Scientist: The target is an endolysin, with this sequence: MKLSNNGVAFIKREEGEKLTAYADSVGVLTIGVGHTGAVSGKPITRGMTITQNQSTALLLSDLAWVESSIGKSVKVPLTQNQYDALCSFVFNVGKSAFENSTLLKKLNACDYAGAADQFLQWKRAGNIPDLLLPRRKRERELFKT

The starting minibinder has this sequence: QKSIRVSKEILRALQRRFRYLKEEYRQAKRKGMSEETRREFERELTRLIRRIRAAEAELRRLQ

A model of the two together, with the target as the first chain:
């Protein structure tokens, strides 16, 4: 399976998108959807701009490990919405966290409702207890529809 | 030795920035903030946490 156009739009809303390079809070040049790597084989420079299509291509490239992780570890059928929601989730929490999650265990037992509820368990960011809960709720809603 | 000292300085700067931004988030939350403003805090705090974890991992590698 591949991330859909709706899935791309969903992730862009959650992660944010900037078509002009900016320095993050510690001075790392960033462009597109959190991209810090090369753009067309060259490092990001101050004032660099990219098109929407370039931003999408960078995001799809940066998501390759996410789709690989889902394809290897999910053993049950997914709807497109379920796949897109998982892509957003895995991109945010990381490969190891996903592959060891109760969410994945329930999903592979065909407990889709239980897997959907497991999104809500992933609400903490560092020592901030509920920072990610609104995002998890949106991902769960997508997964259920 | 120089790499360890630089890595420690980077980690401390990241931690200071995180504490500052977390307090700004708490204050904005108490005053009521738009969902878009809340998403910007979420994105920045999450990016900082990733940077802190990367800096911690690099420091462990050097020690």
């Amino acid at each position: 399976m591949k991330l859909s156009n709706n899935g791309v739009a969903f992730i862009k809303r959650e992660e944010g998108e900037k078509l002009t390079a900016y320095a993050d809070s510690v001075g790392v040049l960033t462009i597109g959807v959190g991209h810090t790597g090369a753009v067309s084989g060259k490092p990001i420079t101050r004032g660099m701009t990219i098109t929407q299509n370039q931003s999408t291509a960078l995001l799809l490239s940066d998501l390759a490990w996410v789709e690989s992780s889902i394809g290897k570890s999910v053993k049950v059928p997914l709807t497109q919405n379920q796949y897109d929601a998982l892509c957003s989730f895995v991109f945010n929490v990381g490969k190891s966290a996903f592959e060891n999650s109760t969410l994945l265990k329930k999903l592979n037992a065909c407990d889709y409702a239980g897997a959907a509820d497991q999104f809500l368990q992933w609400k903490r960011a560092g020592n901030i207890p509920d920072l990610l809960l609104p995002r998890r709720k949106r991902e769960r809603e997508l997964f259920k529809t | 030795q120089k790499s360890i000292r630089v890595s420690k300085e980077i980690l401390r700067a990241l931690q200071r920035r995180f504490r500052y931004l977390k307090e700004e988030y708490r204050q904005a939350k108490r005053k009521g903030m738009s969902e878009e403003t809340r998403r910007e805090f979420e994105r920045e705090l999450t990016r900082l946490i990733r940077r802190i974890r990367a800096a911690e991992a690099e420091l462990r590698r050097l020690q």

All structures and effects on binding discussed here are computed predictions rather than measurements.

What happens when the binder takes glutamate 35 to aspartate together with isoleucine 49 to serine?

Colleague: Predicted affinity falls, so the starting design remains the parent. The shorter Asp35 loses the salt bridge to target Arg138, while Ser49 trades packing against target Ala125 for a hydrogen bond to the Gly126 backbone. Either substitution could be responsible.

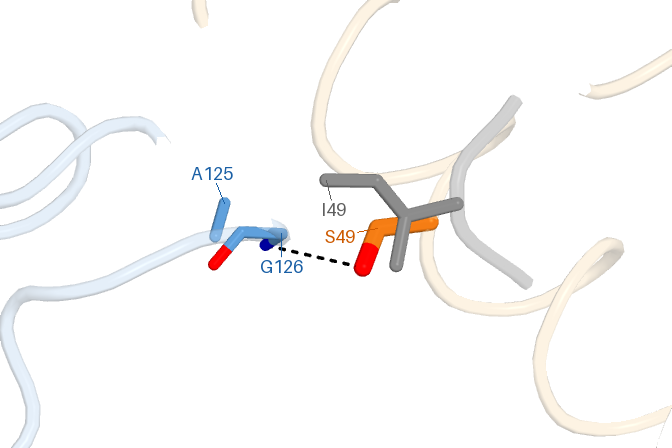
Isoleucine 49 to serine, with the old side chain gray, the new one orange, and target Ala125 and Gly126 blue. Throughout, dashed lines are the polar contacts of just the one model drawn; only those that persist from model to model count as bonds in the text.

Scientist: What about phenylalanine 18 to isoleucine?

Colleague: That is predicted to be severely damaging. Phe18 rests against target Ile128, and the variant has no reliable bound arrangement. Both side chains are hydrophobic, so the ring's size or shape probably matters.

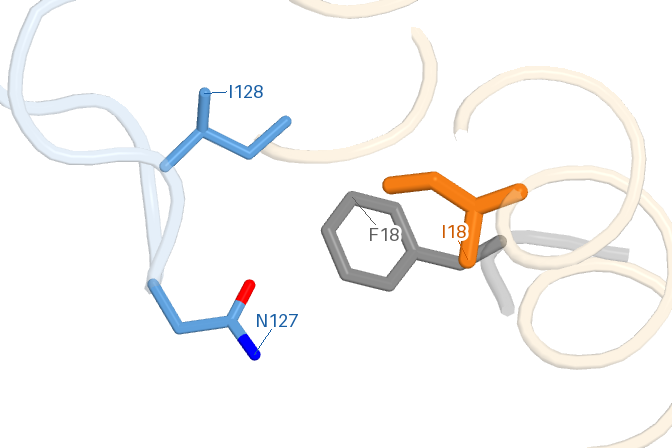
Phenylalanine 18 to isoleucine, near target Asn127 and Ile128.

Scientist: And arginine 38 to leucine?

Colleague: Predicted affinity falls. Arg38 hydrogen-bonds to the backbone of target Leu131 and lies against Pro134, though it also sits near the target's like-charged Arg138. Leucine removes that possible repulsion but keeps no lasting contact, apparently a poor trade.

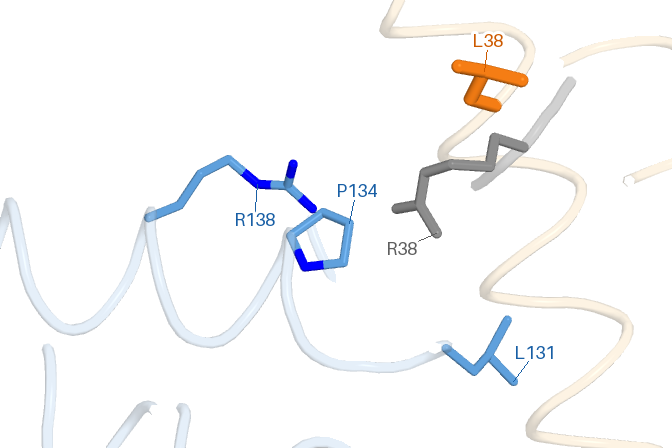
Arginine 38 to leucine, with target Leu131, Pro134 and Arg138.

Scientist: How does arginine 38 to tyrosine fare?

Colleague: It is predicted to be advantageous, and this variant becomes the parent. Tyr38 keeps arginine's contacts with target Leu131 and Pro134, adds packing against Leu131, and gains a hydrogen bond to the target's Asp130 backbone. A neutral ring tipped with a hydroxyl seems to suit this mix of hydrophobic side chains and exposed backbone.

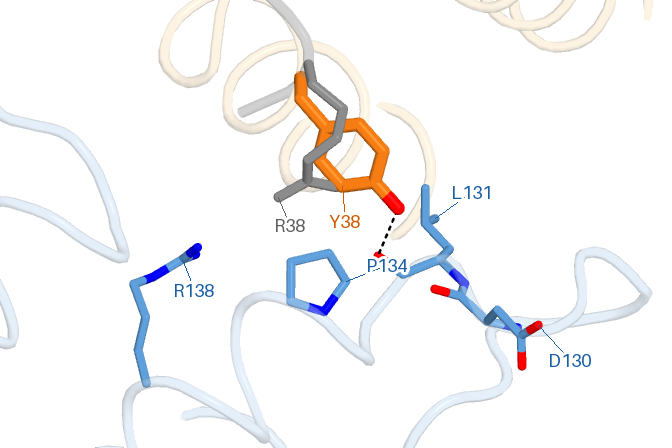
Arginine 38 to tyrosine, with target Asp130, Leu131, Pro134 and Arg138.

Scientist: What does isoleucine 49 to leucine do?

Colleague: Predicted affinity rises, and the substitution is carried forward. Isoleucine touches target Ala125, whereas leucine reaches Gly126 too. Branching farther from the backbone may let it fit more closely against these small residues.

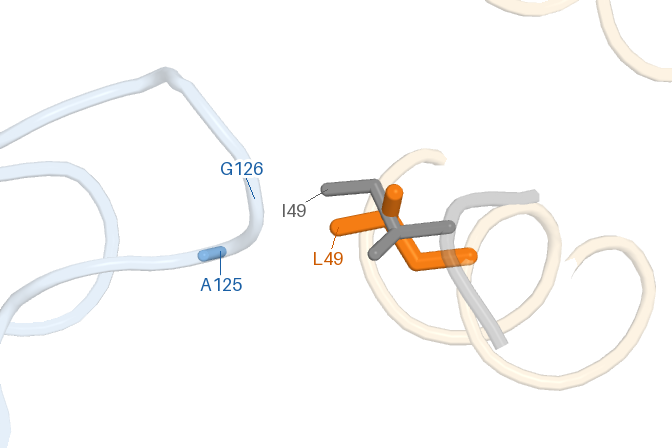
Isoleucine 49 to leucine, beside target Ala125 and Gly126.

Scientist: And glutamate 40 to tryptophan?

Colleague: It is predicted to be tolerated, without a gain, so the parent stays. Neither side chain engages the target steadily. Binder Arg39 loses its contacts with target Arg13 and Glu14, at no evident cost.

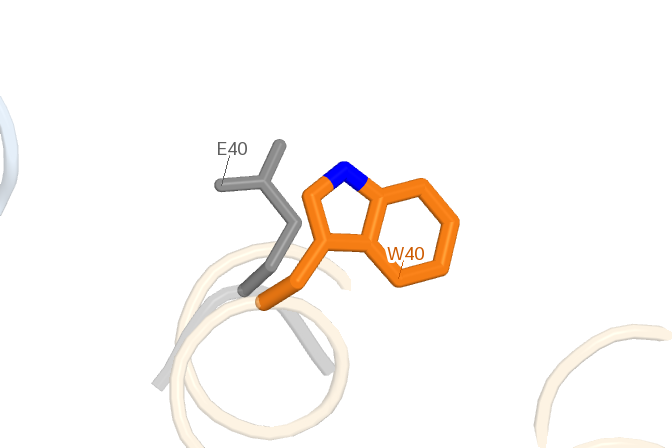
Glutamate 40 to tryptophan, with no target residue close enough to draw.

Scientist: How about threonine 46 to methionine?

Colleague: Predicted affinity is essentially unchanged, and the parent keeps threonine. Thr46 only grazes target Asn92, Leu131 and Leu132. The longer methionine settles against Leu132, but that contact alone brings no clear benefit.

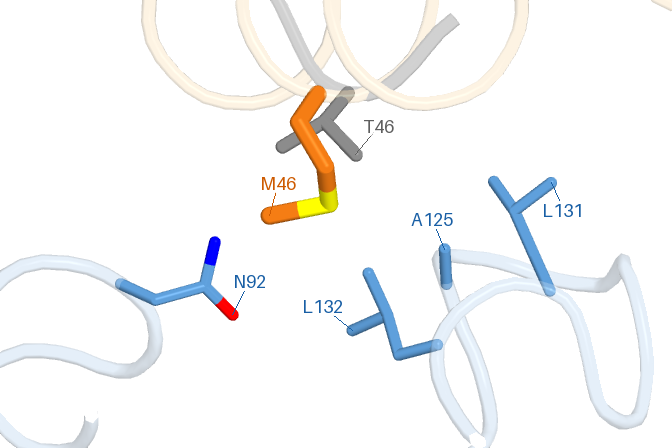
Threonine 46 to methionine, among target Asn92, Ala125, Leu131 and Leu132.

Scientist: What follows from tyrosine 38 to valine?

Colleague: A steep fall in predicted affinity. Valine loses the hydrogen bonds to the target's Asp130 and Leu131 backbone, along with the packing against Leu131 and Pro134. As with leucine, hydrophobicity seems insufficient without reach and a hydrogen-bonding group.

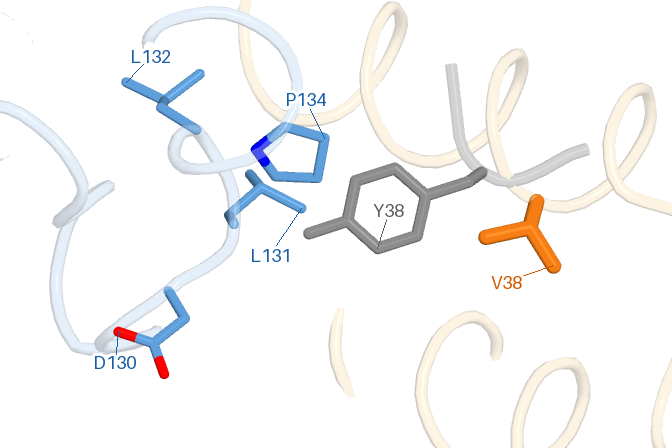
Tyrosine 38 to valine, with target Asp130, Leu131, Leu132 and Pro134.

Scientist: And arginine 51 to tyrosine?

Colleague: This one is predicted to be advantageous and joins the parent. Arg51 forms a salt bridge with target Asp24 and touches Val28. Tyrosine hydrogen-bonds to Asp24 instead and lies against both it and target Val26, while binder Glu42 gains contact with target Arg135. The ring may cover this partly hydrophobic patch better while preserving a polar link.

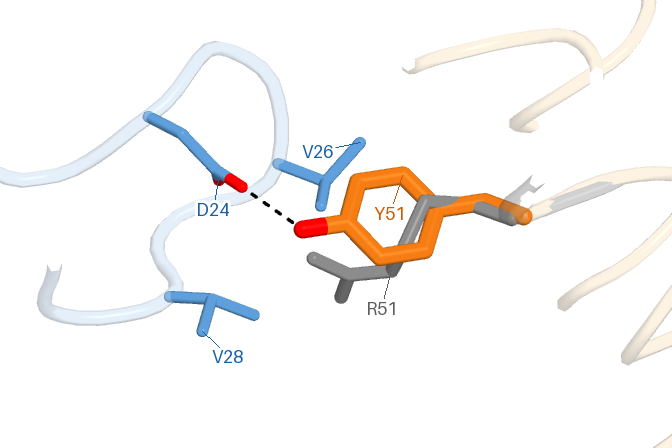
Arginine 51 to tyrosine, with target Asp24, Val26 and Val28.

Scientist: What if tyrosine 38 to alanine is paired with glutamate 42 to serine?

Colleague: Predicted affinity falls sharply, and no dependable complex emerges. In the parent, both residues touch target Leu131, with Tyr38 also reaching Asp130 and Pro134, and Glu42 reaching Leu132 and Arg135. Shortening both probably leaves that patch uncovered, though their effects cannot be separated.

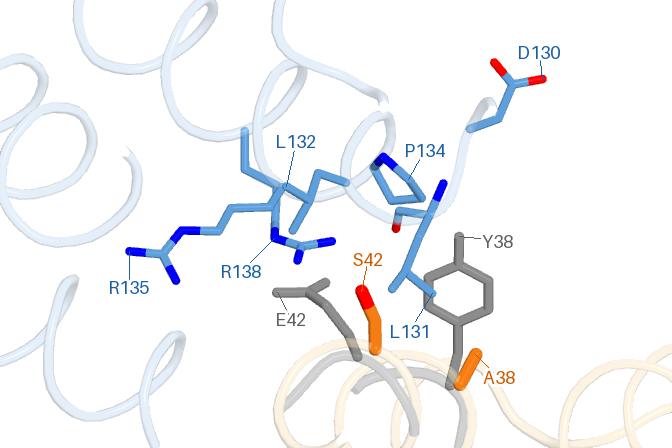
Tyrosine 38 to alanine and glutamate 42 to serine, overlaid on the parent's pose, near target Asp130, Leu131, Leu132, Pro134 and Arg135.

Scientist: And arginine 17 to methionine with tyrosine 38 to alanine?

Colleague: The pair is predicted to be highly damaging, leaving the binder's placement uncertain. Arg17 merely brushes target Ser25. Losing the tyrosine's hydrogen bonds and packing is the likelier cause, given the valine variant, but a contribution from Met17 cannot be excluded.

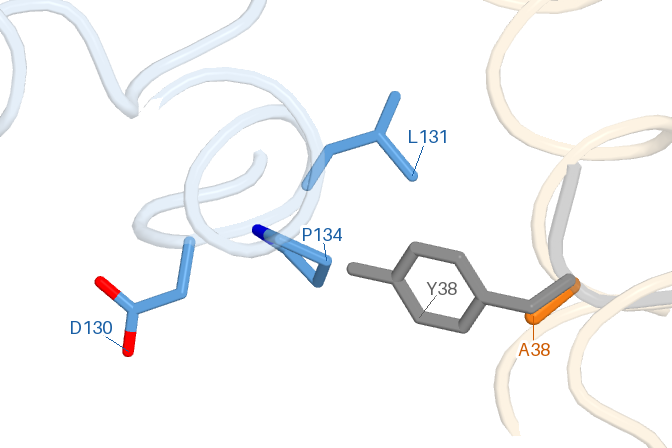
Tyrosine 38 to alanine, overlaid on the parent's pose, with target Asp130, Leu131 and Pro134.

Scientist: How does arginine 50 to glycine turn out?

Colleague: Predicted affinity falls a long way, with no convincing bound structure. Arg50 only skims target Phe91 and Asn92, so its contacts do not explain the drop. Glycine's flexibility might destabilize the binder's second helix.

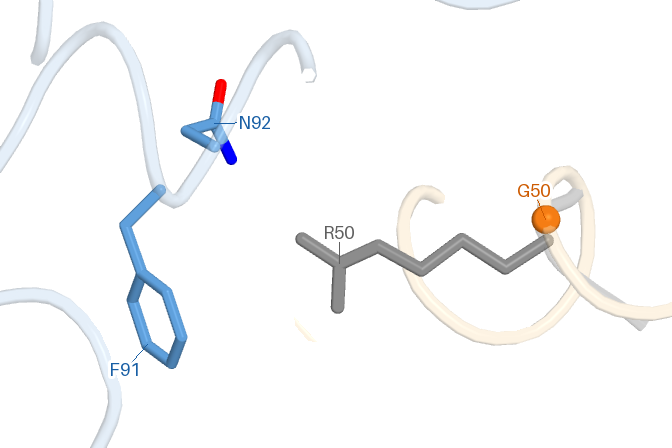
Arginine 50 to glycine, overlaid on the parent's pose, near target Phe91 and Asn92.

Scientist: What about phenylalanine 18 to arginine plus arginine 39 to glutamate?

Colleague: Together they are predicted to be very damaging, and the binder cannot be placed reliably. The variant removes the ring that meets target Ile128 and reverses the charge that pairs with target Glu14. Either change could hurt.

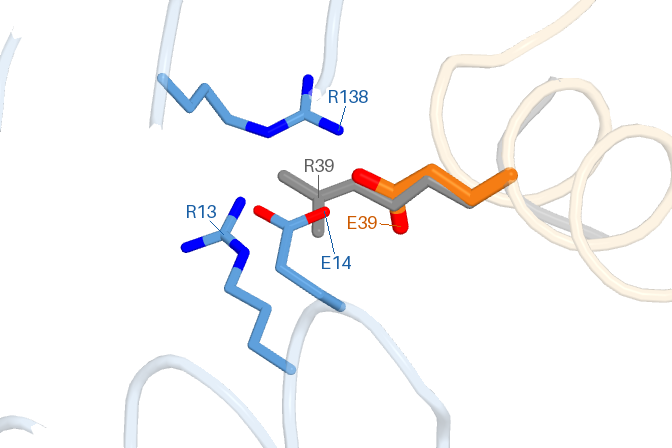
Arginine 39 to glutamate, overlaid on the parent's pose, with target Arg13, Glu14 and Arg138.

Scientist: And glutamate 42 to threonine?

Colleague: Predicted affinity falls. Although Glu42 sits near the target's like-charged Glu14, it lies against target Leu131, Leu132 and Arg135. Threonine keeps only Leu131, and binder Arg39 loses its salt bridge to Glu14. Reach seems to count for more here than relieving repulsion.

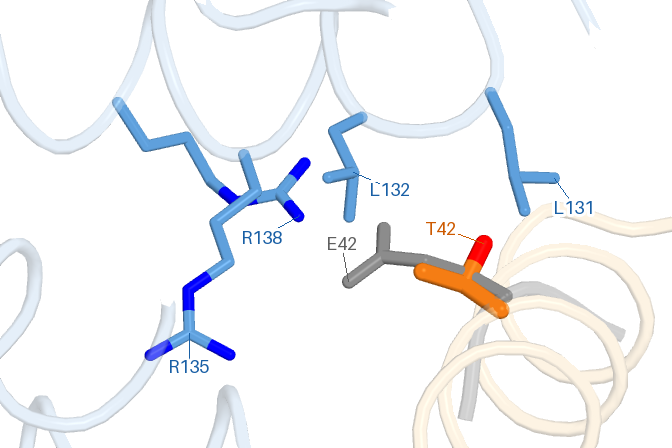
Glutamate 42 to threonine, with target Leu131, Leu132, Arg135 and Arg138.

Scientist: What comes of arginine 39 to methionine with threonine 46 to methionine?

Colleague: Predicted affinity rises, and both enter the parent. Met39 gives up the salt bridge to target Glu14 and a backbone hydrogen bond to Arg13, but nestles against both and removes a positive charge near target Arg13 and Arg138. Met46 again reaches target Leu132. Elsewhere, binder Glu35 gains a salt bridge to Arg13, and binder Arg43 and Arg50 gain hydrogen bonds to the backbone of target Glu15 and Asn92, respectively. Met46 alone makes little difference in an earlier parent, which points to Met39 or the combination.

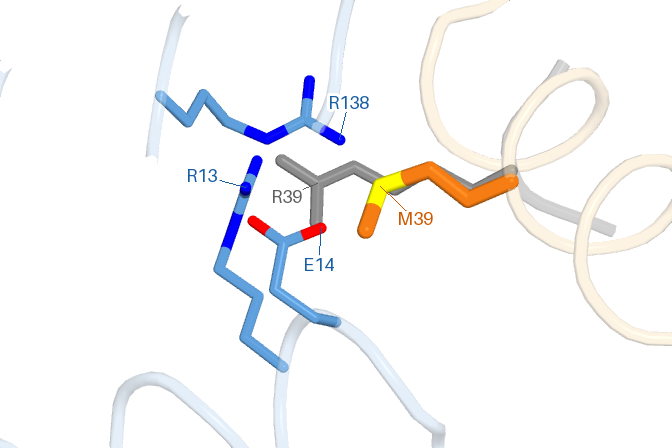
Arginine 39 to methionine, with target Arg13, Glu14 and Arg138.

Scientist: And arginine 47 to asparagine with arginine 50 to leucine?

Colleague: That is predicted to be strongly damaging, with no trustworthy complex. In the parent, Arg47 forms a salt bridge with target Asp24, and Arg50 hydrogen-bonds to the target's Asn92 backbone. Asparagine lacks the charge and leucine the donor group, so either loss may contribute.

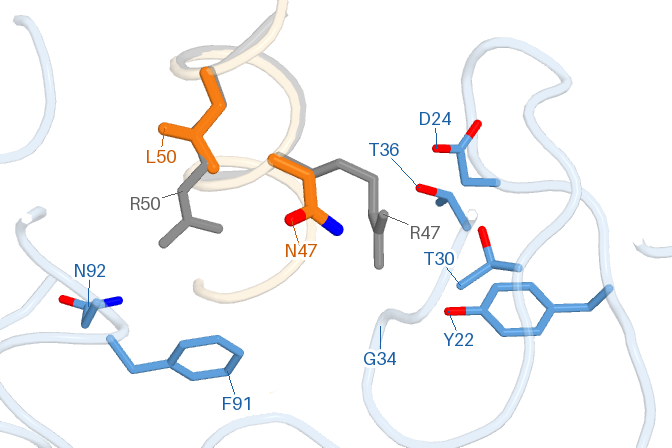
Arginine 47 to asparagine and arginine 50 to leucine, overlaid on the parent's pose, with target residues including Asp24, Phe91 and Asn92.

Scientist: What does arginine 43 to threonine do?

Colleague: Predicted affinity falls steeply, and the binder has no well-defined position. Arg43 hydrogen-bonds to the backbone of target Arg13, Glu14 and Glu15 and rests against Glu15 and Gly16. Threonine is probably too short to reproduce that network.

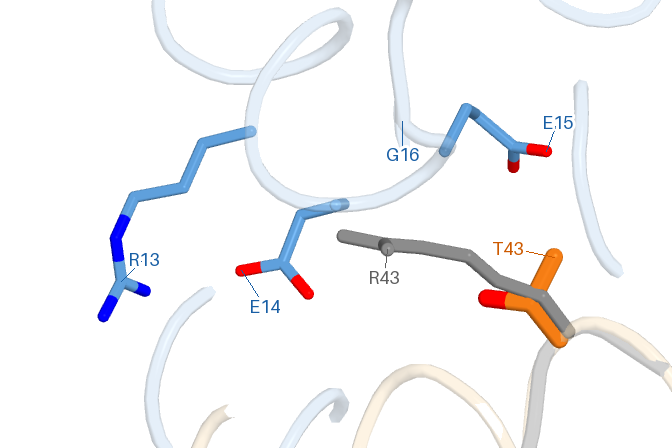
Arginine 43 to threonine, overlaid on the parent's pose, with target Arg13, Glu14, Glu15 and Gly16.

Scientist: How about leucine 48 to isoleucine with alanine 55 to threonine?

Colleague: The pair is predicted to be tolerated but offers no advantage, so it is not kept. Either residue at 48 makes only glancing contact with target Ser25 and Val26, and neither at 55 holds on to the target.

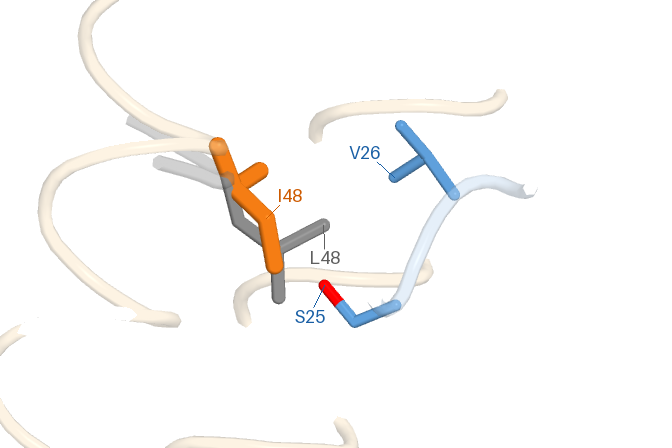
Leucine 48 to isoleucine, near target Ser25 and Val26.

Scientist: Which design comes out best overall?

Colleague: The one combining arginine 38 to tyrosine, arginine 39 to methionine, threonine 46 to methionine, isoleucine 49 to leucine and arginine 51 to tyrosine. Its predicted affinity is far above the starting design's, and its interface is modelled with confidence.

Its sequence is: QKSIRVSKEILRALQRRFRYLKEEYRQAKRKGMSEETYMEFERELMRLLRYIRAAEAELRRLQ

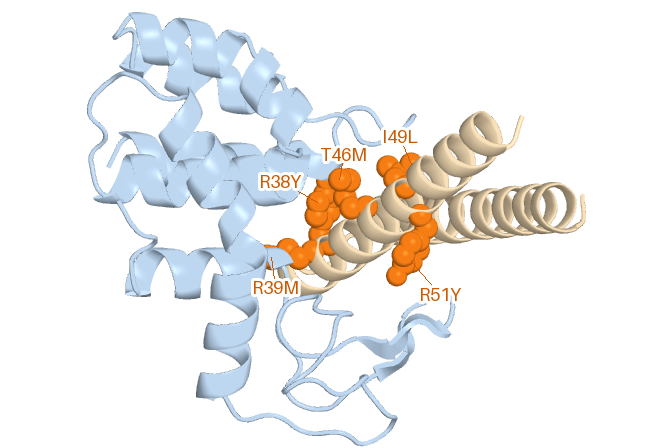
The final complex, with the target pale blue, the binder pale orange, and side chains that differ from the start as orange spheres.

Scientist: So what does this target want from a binder?

Colleague: The predictions favor an interface carried mainly by the binder's second helix. Against the target stretch from Asp130 to Arg135, they favor tyrosine at 38, which both packs and hydrogen-bonds to backbone, and a side chain with glutamate's reach at 42. Arginine at 43 suits the target backbone from Arg13 to Glu15, leucine at 49 fits target Ala125 and Gly126, and tyrosine at 51 suits target Asp24 and the nearby valines. The first helix supplies an aromatic ring at 18 for target Ile128. Methionines at 39 and 46 are favored as a pair, and the arginines at 47 and 50 appear worth keeping, though Arg47 is never changed alone.

The predictions argue against aliphatic residues at 38, isoleucine at 18, short side chains at 42 or 43, and glycine at 50. The substitutions at the peripheral positions 40, 48 and 55 offer no predicted gain.